An isoleucine lies exposed on a helix of our target, a YciI family protein from Pantoea, with an acidic side chain one turn away on either side. Facing it is a helical minibinder of 85 residues. Nothing here comes from the bench: the structures and every effect on binding are a model's predictions.

Here is the target: MLYAITLTYLHNQDELAHHTAGHKKWLADNIVSGNIIFAGPRVDGTGGYILANYPDDDAVKIALSEDPFILHNLVSVQTDAVIAAIAAEPFASHWAKEAVSLSIK

And here is the starting binder: SLSEEELRLLERIFEHFIRRRPRFRRLFERFRRDPGSDELVREFREALLERFAANRSEFARRVRRILRAASEEDIRRALLRVLER

The two are predicted to dock like this:
């Protein structure tokens, strides 16, 4: 199942620098495991976005519990579960095998 | 005693940390050789409580509540389920 995860910075911005390396390691570990598809800062500077593949909500919550930004209450988290009904071919074959697959021309 | 839902959550949490954290991996290697050890069961409980101690999320509060309510036999059952996998 796909998860759209929105992180929003809380008022404790001075502490972010202390945990950035750990946050990046957490992202990398979860990318290597095949769970996080991509992550990046939101353009408006209010936080970050993560697109991930996890089997269910508990798996997402367990993984998120190890993110230093969440552990140290530096971000709020919104998680939306998404059924991948239709996807472009490179994405469909890797992360949405049950989707209707469409080739990019 | 824990509900089946709570026991299953605890099993998944242990599996996650055993796979990813050396401390939990070493404890689990010892548990595999001596699954009857009450001391190892207590060490697993304390190690998880430490991981969640500063986490203020609703999920972490649920995990701490489960760990505090769990008997040593509940913890052992969760670890035995991980071992069966």
């Amino acid at each position: 199942m796909l998860y759209a995860i929105t992180l929003t910075y809380l008022h404790n911005q001075d502490e972010l620098a202390h945990h950035t390396a750990g946050h990046k390691k957490w992202l990398a570990d979860n990318i290597v495991s095949g769970n996080i598809i991509f992550a990046g800062p939101r353009v408006d500077g209010t936080g970050g976005y993560i697109l991930a593949n996890y089997p269910d909500d508990d798996a997402v919550k367990i993984a998120l519990s190890e993110d230093p930004f969440i552990l140290h209450n530096l971000v709020s988290v919104q998680t939306d579960a998404v059924i991948a009904a239709i996807a472009a071919e490179p994405f469909a074959s890797h992360w949405a095998k049950e989707a209707v697959s469409l080739s990019i021309k | 005693s824990l509900s089946e839902e709570e026991l299953r959550l605890l099993e998944r949490i242990f599996e996650h940390f055993i796979r990813r954290r050396p401390r939990f991996r070493r404890l689990f290697e010892r548990f595999r050789r001596d699954p009857g050890s009450d001391e190892l069961v207590r060490e697993f409980r304390e190690a998880l409580l430490e991981r969640f101690a500063a986490n203020r999320s609703e999920f972490a509060r649920r995990v701490r509540r489960i760990l505090r309510a769990a008997s040593e036999e509940d913890i052992r059952r969760a670890l035995l389920r991980v071992l069966e996998r």

That isoleucine is the target's I62, between D58 and E66. Each trial mutates the working design, meaning the best binder so far.

We begin with R12E, F17L and R56L. R12 forms a salt bridge with target D56, F17 rests against target E66, and R56 grazes target L71 and N73. Due to these mutations, the predicted interaction is undermined. The model cannot place the binder reliably. An acid facing D56 is a plausible culprit, though we cannot separate the three changes.

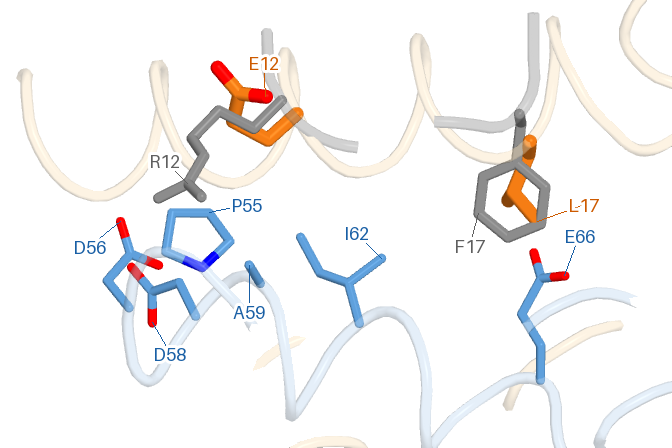
R12E and F17L near target D56, I62 and E66, with old side chains gray, new ones orange and target residues blue. Throughout, dashed lines are the polar contacts of just the one model drawn; only those that persist from model to model count as bonds in the text.

Next come I13V, F17W and R56S, at positions that touch the target's I62, E66 and, faintly, L71 and N73. The thing to know about this trio is that it weakens the modelled interaction. No dependable pose emerges, so contacts cannot tell us why.

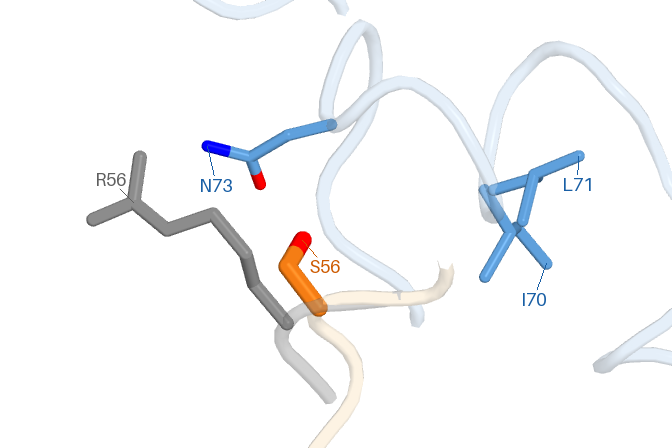
R56S beside target I70, L71 and N73.

Now take F59T, in the binder's fourth helix, where phenylalanine lies against target K61, I62 and S65. If we apply it, binding is predicted to go up. Threonine still touches K61 and S65, while binder L9 gains target I62 and binder R12 settles against target P55 and D56. Perhaps the smaller side chain lets the first helix seat better. F59T joins the working design.

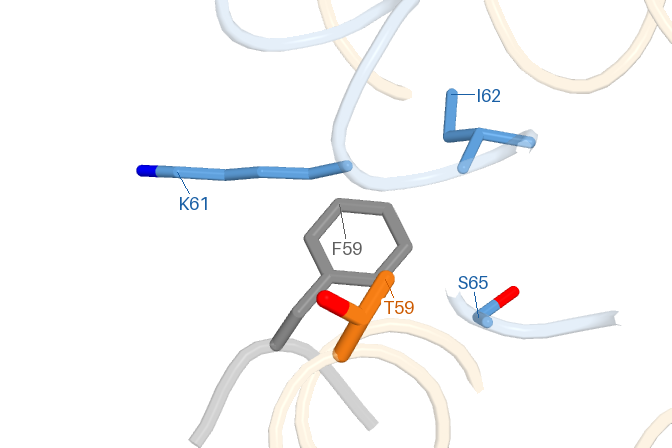
F59T with target K61, I62 and S65.

N55F replaces a loop asparagine that hydrogen-bonds to the backbone of target S65 and touches target L71. So, this variant versus the working design: it is predicted to bind far more weakly. Its placement becomes uncertain, possibly because a phenyl ring cannot supply that hydrogen bond.

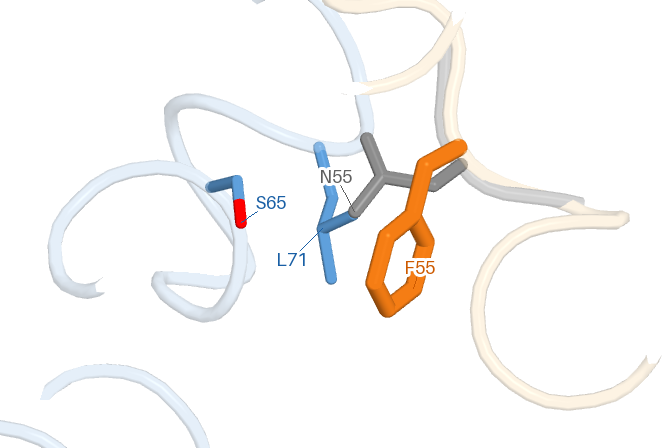
N55F with target S65 and L71.

On the first helix, H16Y changes a histidine that leans on target I62 and A63 and hydrogen-bonds to target E66. With this mutation, the computed interaction is essentially undisturbed. Tyrosine lies against all three without that bond, and binder R20 gains one to target S33. The changes may cancel, and we keep histidine.

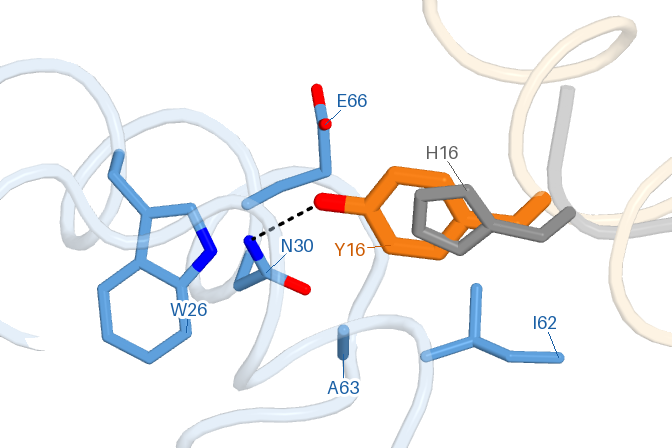
H16Y among target W26, N30, I62, A63 and E66.

L9G removes a side chain that sits against target D58 and I62. The thing to know about L9G is that it weakens predicted binding. Glycine hardly reaches either residue, and its flexibility may also loosen the helix.

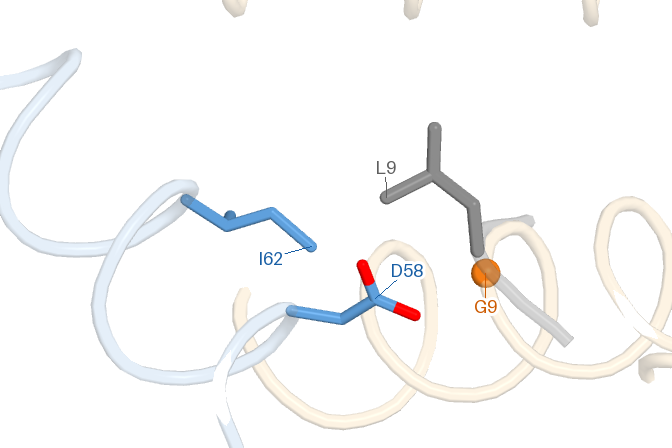
L9G opposite target D58 and I62.

L9K swaps that same leucine for a positive charge. If we apply it, binding is expected to go down sharply. Lysine keeps target D58 but loses I62, and binder R56 loses its hydrogen bonds to the backbone of target L71 and H72. Binder R8 gains salt bridges to target D56 and D58, apparently too little compensation.

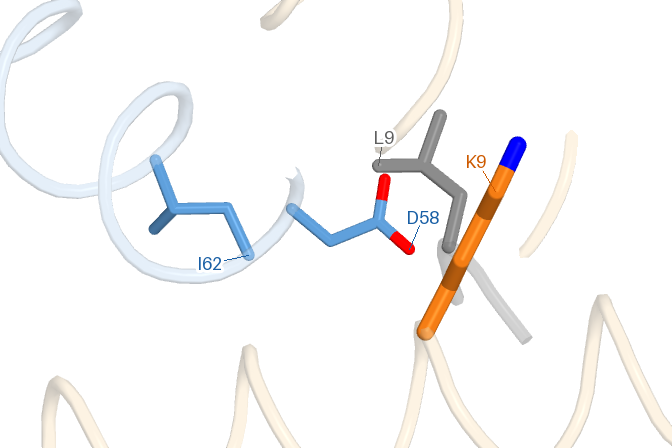
L9K opposite target D58 and I62.

L9N offers the leucine's two partners a short, neutral amide. So, asparagine versus the working design: far weaker binding in the model. There is no trustworthy pose to inspect, but all three replacements suggest that this position needs a nonpolar side chain reaching target I62.

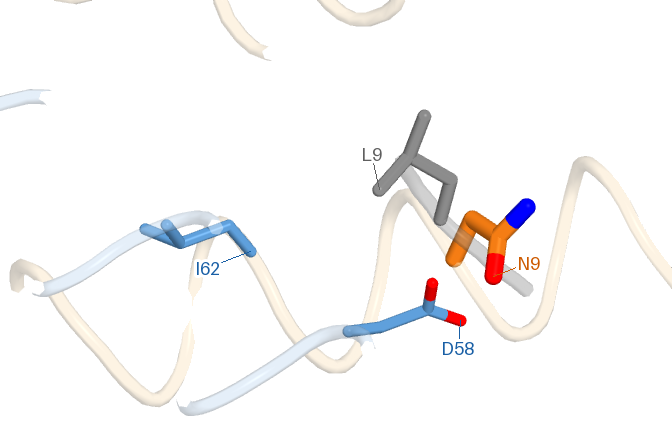
L9N opposite target D58 and I62.

Now we combine I13A, N55F and E72D. I13 touches target I62, N55 holds target S65 and L71, and E72 has no steady partner. Due to this combination, the predicted interaction is undermined. Alanine only brushes I62, phenylalanine moves against target E66, and the new aspartate stays unengaged. Binder positions 55 and 56 both lose their hydrogen bonds to the target's backbone, a likely cost given how N55F fares alone.

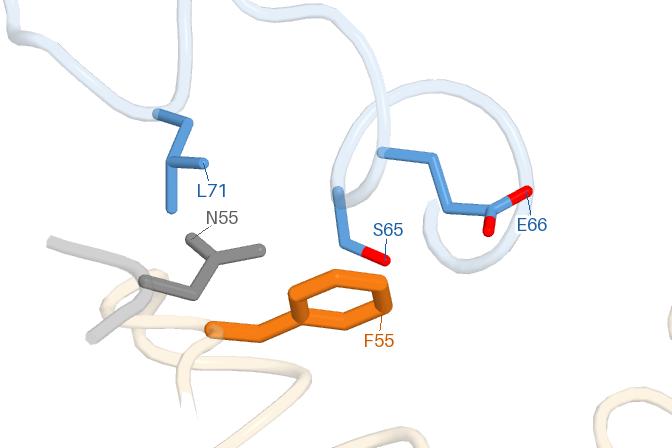
N55F with target S65, E66 and L71.

Our next trial combines I13A, H16Y and R19E. On the target, the isoleucine touches I62, the histidine meets I62, A63 and E66, and the arginine skims S33. The thing to know about this set is that it greatly strengthens the predicted interaction.

Alanine sits against target I62, tyrosine covers the histidine's partners and hydrogen-bonds to target N30, and glutamate contacts target S33. Binder R20 also bonds to S33, although binder R21 loses its salt bridge to target E66 and binder R56 its backbone bonds. Tyrosine alone makes little difference, so the mutations may cooperate, with a smaller residue 13 letting the helix settle. We cannot credit any one, and all three enter the working design.

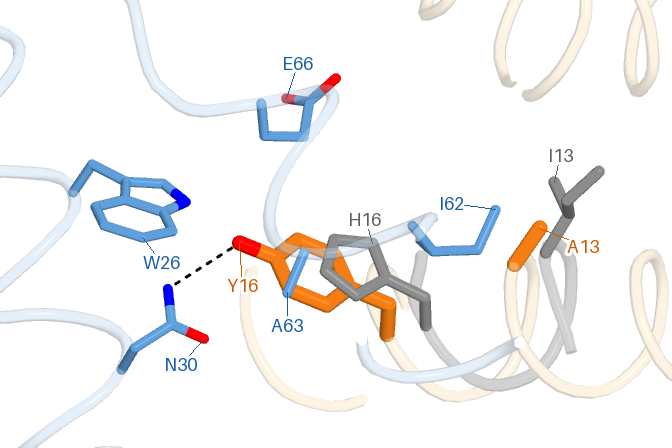
H16Y and I13A among target W26, N30, I62, A63 and E66.

Consider E5D, L9F and R12N. E5 grazes target D58, L9 touches target D58 and I62, and R12 stretches across target P55, D56, D58 and A59, pairing its charge with D56. If we apply these, predicted binding drops steeply. The aspartate finds no steady partner, phenylalanine keeps the leucine's contacts, and asparagine reaches only D58. Binder Y16 and R20 both let go of target N30. Losing the arginine may matter most, but this trial doesn't isolate it.

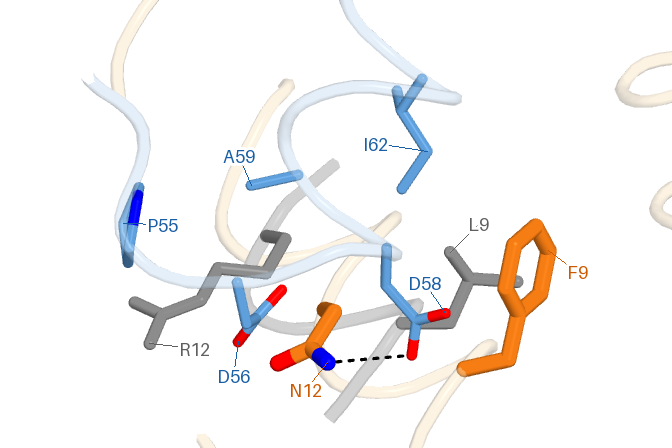
R12N and L9F with target P55, D56, D58, A59 and I62.

Then come R12M, Y16K and R20S. R12 pairs with target D56, Y16 spans target N30, I62, A63 and E66, and R20 hydrogen-bonds to target N30, S33 and N35. So, this variant versus the working design: it is computed to bind much more weakly. The model settles on no convincing arrangement, perhaps because several polar anchors vanish together.

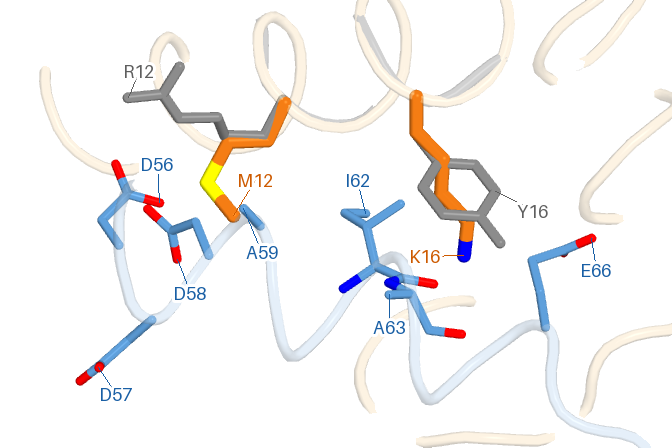
R12M and Y16K, laid onto the earlier design's pose, near target D56, I62 and E66.

R12G alone removes the side chain that covers target P55, D56, D58 and A59. Due to R12G, the modelled interaction is severely undermined. Glycine merely brushes target I62, and a new salt bridge from binder R8 to target D58 brings no rescue. Arginine probably contributes reach, charge and helix stability together.

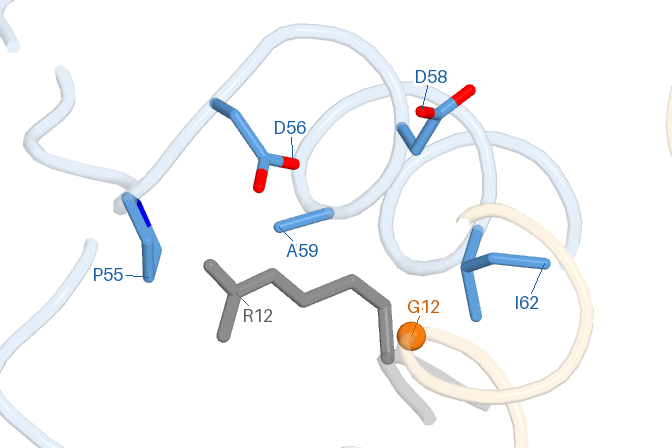
R12G with target P55, D56, D58, A59 and I62.

A13V enlarges the alanine facing target I62. The thing to know about A13V is that it greatly weakens predicted binding. Valine still touches I62, while target D58 loses contact with binder R12 and gains a salt bridge with binder R62. Those contacts hardly explain the drop; a branched side chain may crowd the interface or suit the helix poorly.

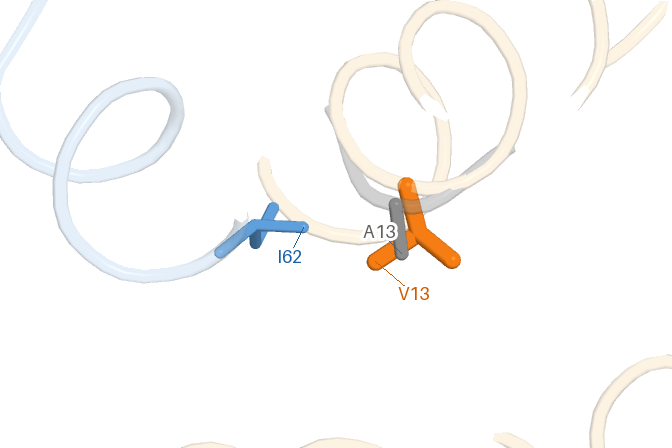
A13V facing target I62.

Y16D puts an acid in place of the ring that bonds to target N30 and covers target I62, A63 and E66. If we apply it, binding is expected to fall a long way. Aspartate rests only on I62 and brings its negative charge near E66. Repulsion and lost coverage probably both hurt.

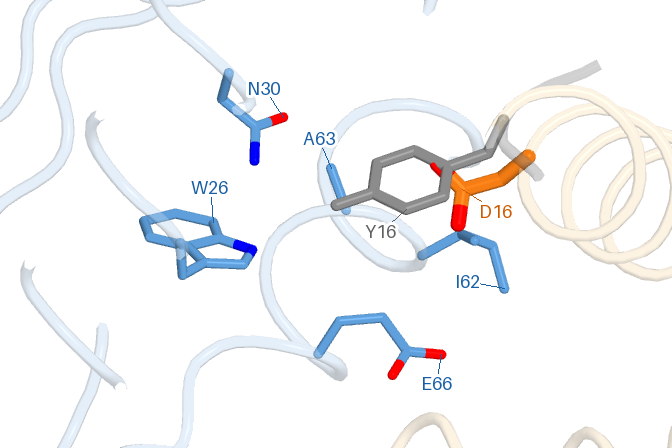
Y16D among target W26, N30, I62, A63 and E66.

Y16R presents the opposite charge to the tyrosine's partners. So, arginine versus the working design: weaker predicted binding. It keeps the bond to target N30, touches target I62 and A63, and even forms a salt bridge with target E66. But binder R12 no longer lies against target D56, and binder R20 loses target N35. The ring's shape may serve the helix better than a complementary charge does.

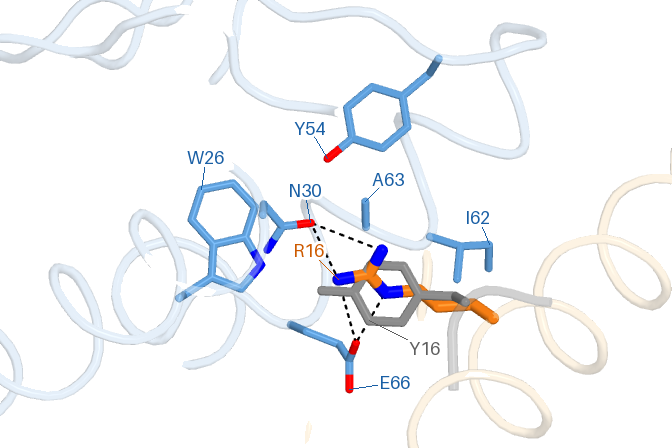
Y16R among target N30, Y54, I62, A63 and E66.

E5Q neutralizes a glutamate that only skims target D58. With E5Q, the predicted interaction is about undisturbed. Glutamine is just as peripheral, which probably makes charge unimportant here, and we keep glutamate.

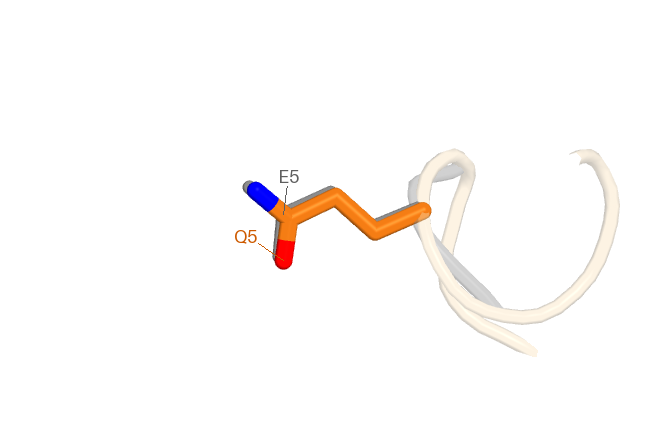
E5Q, with no target residue close enough to draw.

Our best design therefore carries F59T, I13A, H16Y and R19E, and is predicted, with a confidently modelled interface, to bind far better than the start: SLSEEELRLLERAFEYFIERRPRFRRLFERFRRDPGSDELVREFREALLERFAANRSETARRVRRILRAASEEDIRRALLRVLER

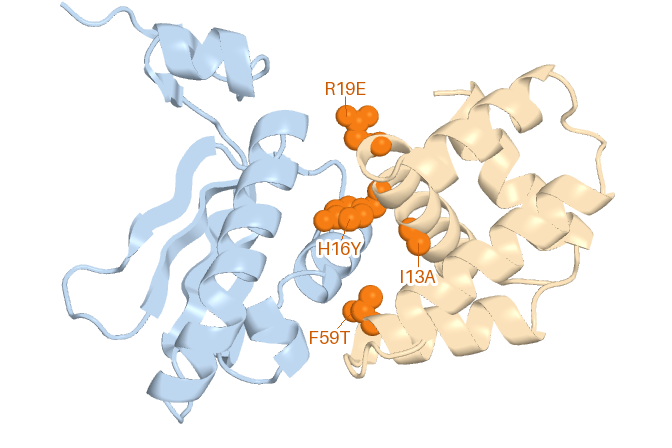
The whole final complex, with the target pale blue, the binder pale orange and side chains that differ from the start as orange spheres.

So what does this target want? The predictions favor a first helix that surrounds target I62 with a nonpolar leucine at binder position 9, a small alanine at 13 and a tyrosine at 16 that also reaches target N30. On either side, they favor arginine at binder position 12 for target D56 and, less directly tested, arginine at 20 for target N30, S33 and N35. Elsewhere on the binder, they prefer threonine to phenylalanine at 59, and an asparagine at 55 that can bond to the target's backbone.

They disfavor glycine or polar residues at binder position 9, losing the arginine at 12, valine at 13, either charge at 16, especially an acid, and phenylalanine at 55. Acidic as this site is, in these models an extra salt bridge does not make up for a poorer fit around the target's I62.